The target is a bacterial addiction module antitoxin, or possibly one domain of it. Its binding site is mostly helical, with small strand and loop portions.

Target sequence: MTKDEPSIVAVVVTSSFKRELKDLKKRYPSIRVDLEPTIKQLEAGETPGDQISGTGYTVYKVRISNRDAKRGKSGGYRVIYYICTPLKVLLVALYSKSDRSDIPADEVKELIQQANKELETENS

Starting minibinder, 67 residues: NKKMTKEEAYIKARKDHRAEVLKWIKAVFSDEELKGMSEDELEELMYEFDPAAKKELYERFERYYNQ

Predicted starting complex, target first:
């Protein structure tokens, strides 16, 4: 069987996502190991998870198991990512289901708008 | 010979592992937080942040050597 192709999609981590990742790492030491397979899927051009409607953008929510979650608690992670171009994906939100049940579409829209603004400022 | 020596396996494992470490450290910290750090310093920062990453280096080395 052929191994996967080299990374063809740039996965960009936004400021909001970085903050959540650092905070969750303090409680869940294995978060990187849990997220990594999904990040590699995105880099390979796959779009795991379910599409979120109502934002005006092509955006997905994917559920990721949390190996550090205590037994009997719903503790999986949710990653919200936005397809900026066919070759660029932005990770715009990360949360644990134990902290938050869902994220409204208008909040997702605001996070994407902020992420796009960050990209424009960095490229300038 | 196609079989790697122990040293060749370690060198390759560290090189491949460094690329993944640098990707992750940049995913966690802003460019400003990392400004002026060498690749060796970035590796050390990553291992302090996520000690499992160092264990993964040794696991990769073992896989490369034992192929």
């Amino acid at each position: 069987m052929t191994k996967d192709e080299p990374s063809i999609v740039a996965v960009v981590v936004t400021s909001s996502f970085k903050r959540e990742l650092k905070d969750l790492k303090k409680r869940y030491p294995s978060i990187r190991v849990d997220l990594e397979p999904t990040i590699k899927q995105l880099e390979a051009g796959e779009t795991p998870g379910d599409q979120i409607s109502g934002t005006g953008y092509t955006v997905y929510k994917v559920r990721i198991s949390n190996r550090d979650a205590k037994r009997g608690k719903s503790g999986g992670y949710r990653v919200i990512y936005y397809i900026c171009t066919p070759l660029k994906v932005l990770l715009v939100a990360l949360y644990s289901k134990s902290d938050r049940s869902d994220i409204p579409a208008d909040e997702v829209k605001e996070l994407i708008q902020q992420a796009n603004k960050e990209l424009e400022t960095e490229n300038s | 010979n196609k079989k790697m020596t122990k040293e060749e396996a370690y060198i390759k494992a560290r090189k491949d592992h460094r690329a993944e470490v640098l990707k992750w450290i940049k995913a966690v910290f802003s460019d400003e937080e990392l400004k002026g750090m060498s690749e060796d310093e970035l590796e050390e920062l990553m291992y302090e942040f996520d000690p499992a990453a160092k264990k993964e280096l040794y696991e990769r080395f073992e896989r490369y050597y034992n192929q």

The site mixes hydrophobic residues (Val13, Leu21, Leu35, Ile39) with basic ones (Lys18, Lys22, Lys25, Arg32, Lys40) and acidic ones (Glu36, Glu43). All structures and binding effects described here are computed, and none has been measured. Each mutant is made from, and compared with, the best design so far, called the parent.

Does A27I damage predicted binding to the target?

Result: It doesn't; predicted binding improves greatly. Ala27, in the binder's first helix, rests against target Val13, and isoleucine keeps that contact, probably filling the hydrophobic space more fully. Nearby, binder Lys23 gains packing against Glu43, while binder Trp24 reaches Leu35 and loses its hydrogen bond to Glu36. This mutant becomes the parent.

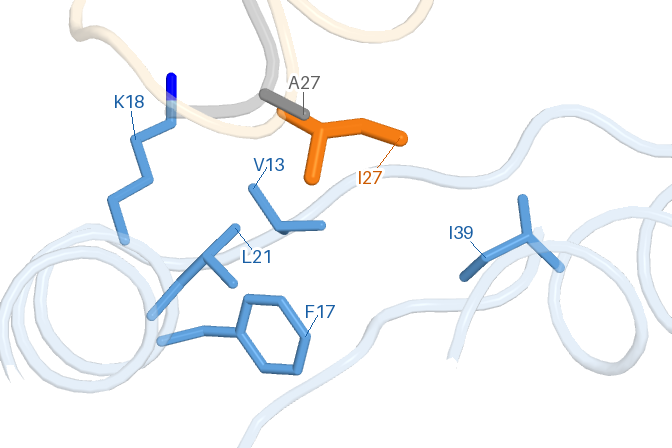
A27I is shown with the old side chain gray, the new one orange, and target Val13, Phe17, Lys18, Leu21 and Ile39 blue. Each close-up shows one of several predicted models, with close polar atoms joined by dashes; a bond that most other predictions lack is treated as absent in the text.

Is I27W neutral as far as predicted binding goes?

Result: No, it's highly detrimental. Tryptophan keeps the contact with target Val13 and adds Val11, Ile39 and Leu91, but the binder loses packing at Lys23 and Val28, along with Phe29's backbone hydrogen bond to target Lys18. The bulky ring may push its neighbours out of place.

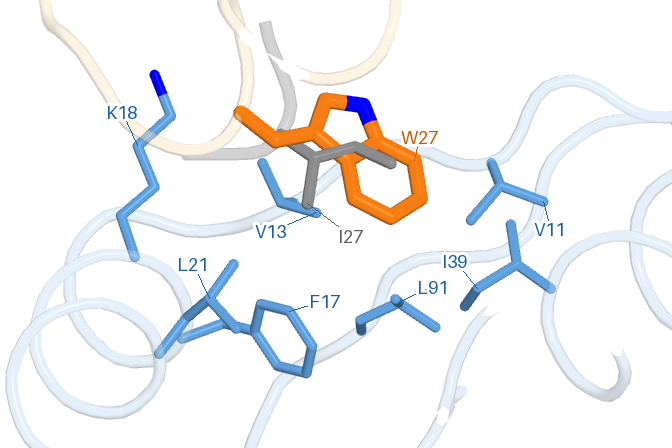
I27W is shown among target residues including Val11, Val13, Ile39 and Leu91.

How is predicted binding affected by I27V with E33R?

Result: Very negatively, and the binder has no reliable placement. Valine offers target Val13 less surface, while arginine replaces the binder loop's Glu33, the salt bridge partner of target Lys22, with a positive charge. Either could be responsible.

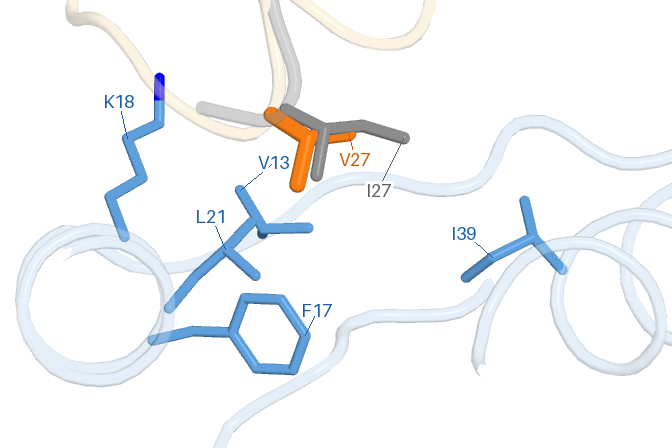
I27V is laid onto the parent's pose near target Val13, Leu21 and Ile39.

Does E20D harm modelled binding?

Result: It doesn't; modelled binding is stable. Glu20, in the binder's first helix, lies near the similarly charged target Glu36. The shorter aspartate avoids that pairing but only grazes target Lys40. The parent stays.

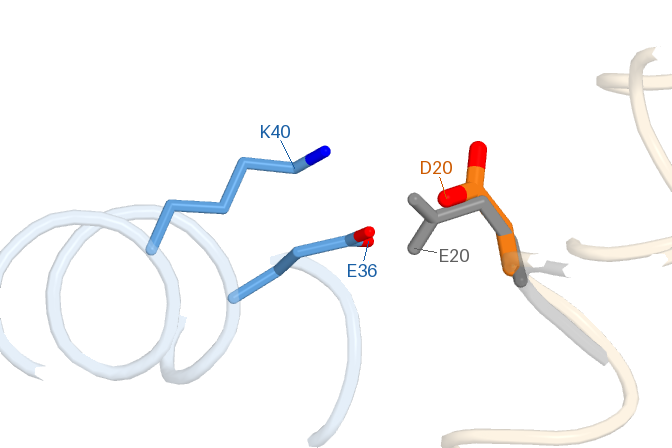
E20D is shown with target Glu36 and Lys40.

Is E33N neutral for predicted binding?

Result: No, it's strongly detrimental, leaving the bound arrangement uncertain. Uncharged asparagine cannot keep Glu33's salt bridge to target Lys22, which suggests that this charge pair helps anchor the binder's loop.

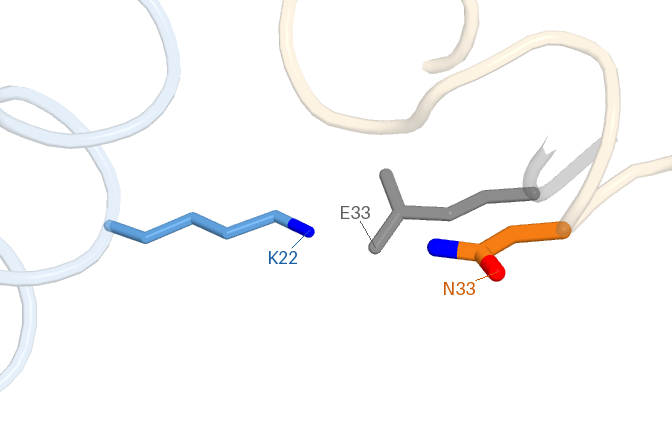
E33N is shown beside target Lys22.

How does F29V affect computed binding?

Result: Very negatively, and no convincing complex emerges. Phe29, in the same binder loop, lies against target Lys22 and hydrogen bonds through the backbone to Lys18. Valine is probably too short to cover Lys22's hydrocarbon stem as the ring does.

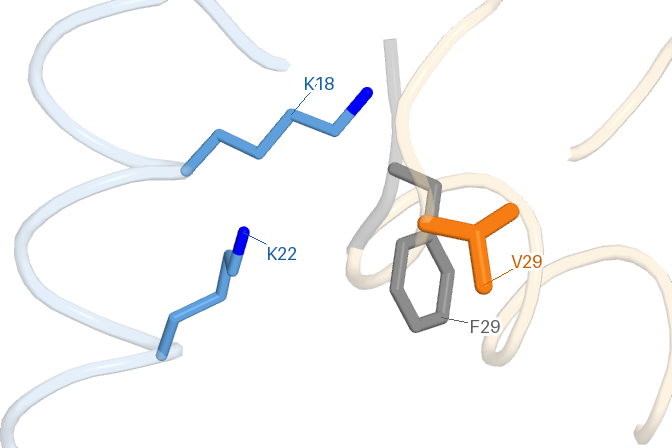
F29V is shown with target Lys18 and Lys22.

Does E20Y damage predicted binding?

Result: It doesn't; the prediction holds about level. Tyrosine removes the charge conflict with target Glu36, packs against it, and hydrogen bonds to it and Arg32. Lost packing at binder Lys23 and Ile27 may offset those gains. The parent keeps Glu20.

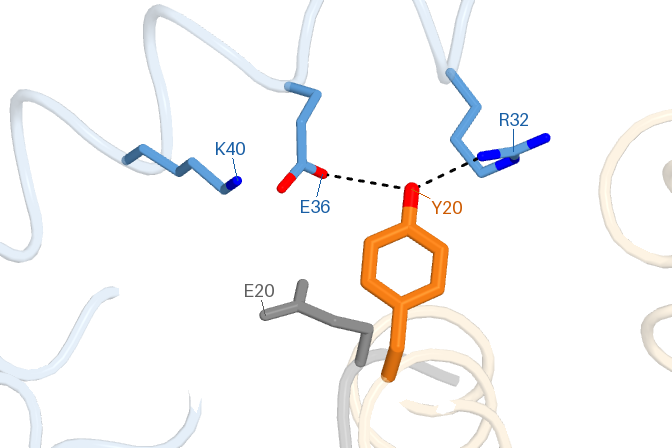
E20Y is shown with target Arg32, Glu36 and Lys40.

Is K26L with F49I neutral for modelled binding?

Result: No, it's very detrimental, and the binder's position becomes doubtful. In the parent, Lys26 of the first helix makes a backbone hydrogen bond to target Lys18. Phe49 of the second makes one to target Lys25 and also lies against it. Losing the ring is a plausible cause, but the mutations are not separated.

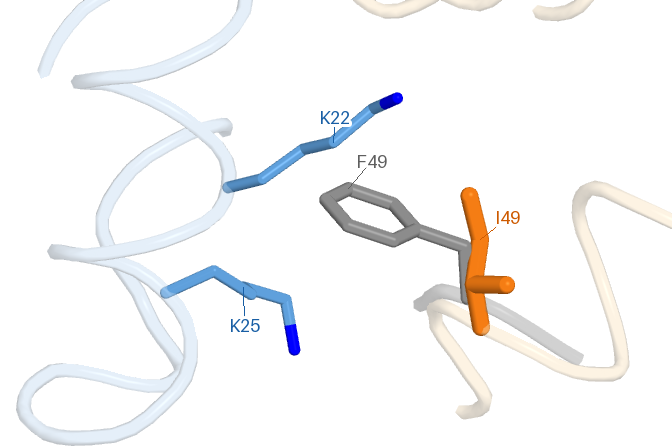
F49I is laid onto the parent's pose beside target Lys22 and Lys25.

How is predicted binding affected by A53M?

Result: Positively. Ala53, in the binder's third helix, hardly reaches target Arg32, whereas methionine settles against it. The longer, flexible side chain probably covers the arginine's nonpolar stem, outweighing lost packing between binder Lys23 and target Glu43. A53M joins A27I in the parent.

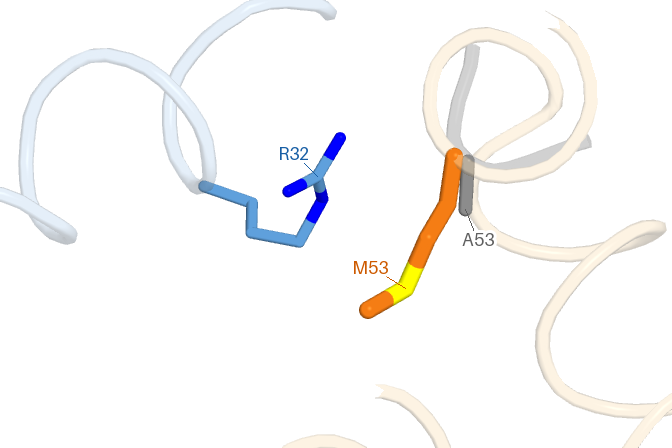
A53M is shown beside target Arg32.

Does K23D damage computed binding?

Result: It does; computed binding suffers. Lys23, in the binder's first helix, forms a salt bridge with target Glu43. Aspartate finds no lasting partner, as might be expected of an acid facing another acid. Binder Trp24 also loses touch with target Leu35.

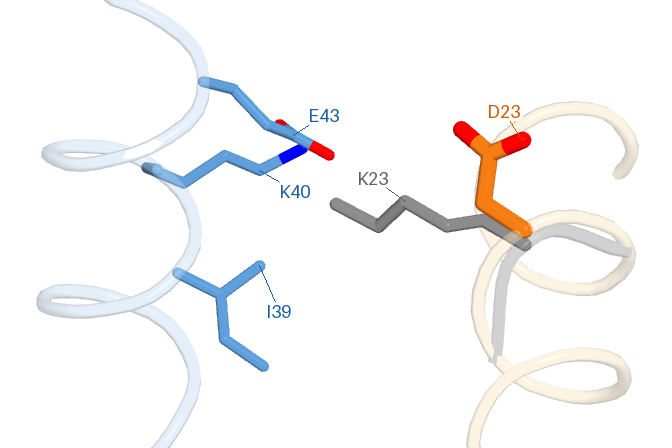
K23D is shown with target Ile39, Lys40 and Glu43.

Is W24E with F49N neutral for predicted binding?

Result: No, it's severely detrimental, with no dependable model of the complex. The parent's Trp24, in the first helix, spreads across target Arg32, Leu35, Glu36 and Ile39, while its Phe49 covers Lys25. Smaller polar residues probably sacrifice that packing, and Glu24 may repel target Glu36. Each mutation's share is unknown.

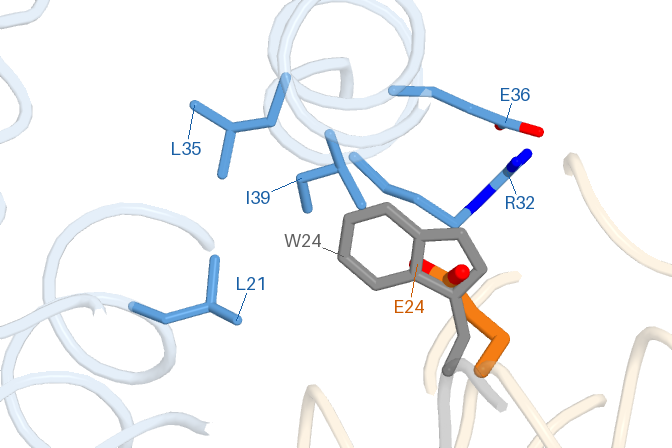
W24E is laid onto the parent's pose among target Leu21, Arg32, Leu35, Glu36 and Ile39.

How does F29I affect modelled binding?

Result: Very negatively, and the binder cannot be placed with confidence. Isoleucine is larger than valine, yet it too seems a poor substitute for the ring against target Lys22. Hydrophobicity alone appears insufficient here.

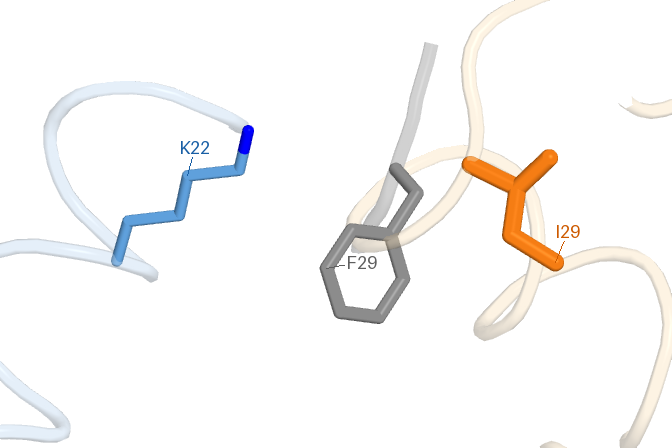
F29I is shown beside target Lys22.

Does E20N with F29Y damage predicted binding?

Result: It doesn't; predicted binding improves. Binder Asn20 replaces the charge conflict with target Glu36 with a hydrogen bond, while Tyr29 keeps the ring against target Lys22 and the backbone bond to Lys18. Neither mutation can take sole credit, and E20Y made a similar exchange at Glu36 without a net gain. Both pass into the parent.

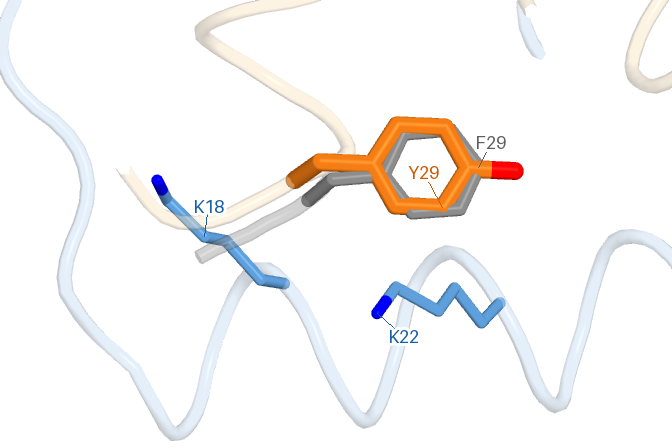
F29Y is shown with target Lys18 and Lys22.

Is V28L neutral as far as computed binding goes?

Result: No, it's highly detrimental. Val28, at the end of the binder's first helix, sits against target Lys22, while leucine meets Leu21 instead. The longer side chain may fit poorly, but this exchange does not readily explain so large a loss.

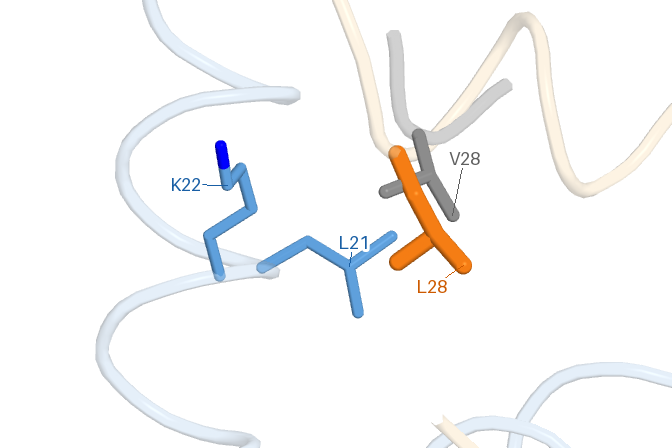
V28L is shown with target Leu21 and Lys22.

How is predicted binding affected by D16N with E56K?

Result: Very negatively, leaving no trustworthy bound structure. Binder Asp16, in the first helix, has no consistent target contact, whereas Glu56, in the third, forms a salt bridge with target Arg32 despite lying near Glu36. The charge reversal is the likelier cause, though it is not tested alone.

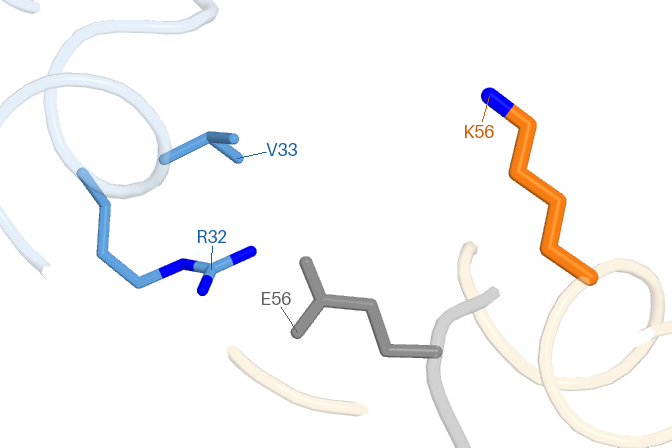
E56K is laid onto the parent's pose near target Arg32 and Val33.

Does W24Y with V28L harm modelled binding?

Result: It does; modelled binding suffers greatly, and the binder's placement is uncertain. Tyrosine may cover less of the target patch from Arg32 to Ile39 than tryptophan does. However, V28L alone is already very costly, so the effect of W24Y remains open.

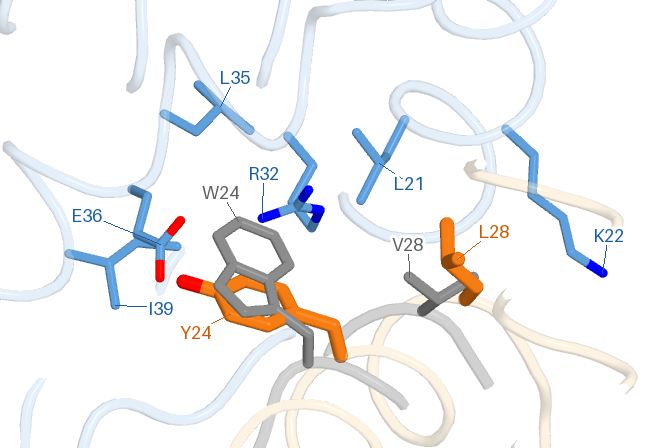
W24Y and V28L are shown with target Leu21, Lys22, Arg32, Leu35, Glu36 and Ile39.

Is K26R neutral for predicted binding?

Result: Yes, essentially neutral. Binder Arg26 keeps the positive charge and the hydrogen bond to target Lys18. That bond runs through the backbone, which probably explains the tolerance. The parent keeps Lys26.

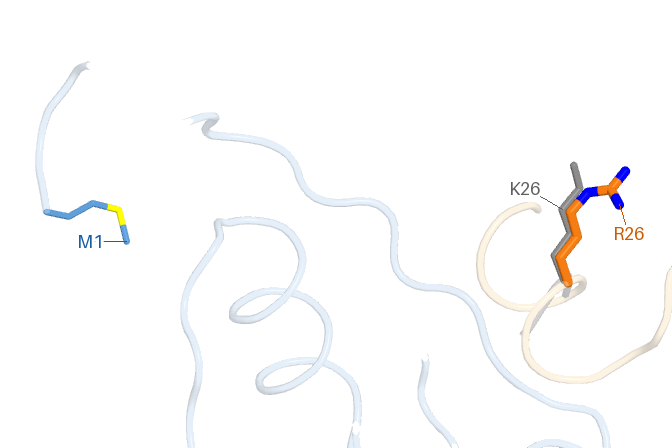
K26R is shown with target Met1.

The best design of the series carries E20N, A27I, F29Y and A53M. It ranks far above the start in predicted binding, and its interface is modelled with confidence.

Final sequence: NKKMTKEEAYIKARKDHRANVLKWIKIVYSDEELKGMSEDELEELMYEFDPAMKKELYERFERYYNQ

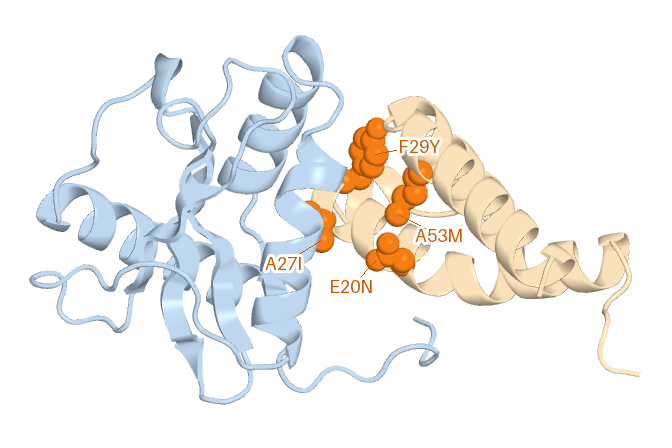
The final complex is shown with the target pale blue, the binder pale orange, and side chains that differ from the start as orange spheres.

Against this target, the predictions favor well-fitted hydrophobic residues on the binder's first helix: isoleucine at 27 against target Val13 and compact valine at 28 against Lys22. They also favor an aromatic ring at 29 beside target Lys22 and methionine at 53 along Arg32. Binder Trp24 and Phe49 supply further packing and seem worth keeping, although both are changed only in double mutants.

Around that packing, the predictions favor complementary charges: binder Glu33 facing target Lys22, binder Lys23 facing Glu43 and, less certainly, binder Glu56 facing Arg32, which the untested Asp50 also engages. Binder position 20 accepts several polar side chains, and 26 takes lysine or arginine. The changes to avoid are tryptophan at 27, leucine at 28, branched aliphatic residues at 29, and removing or reversing the charges in those salt bridges.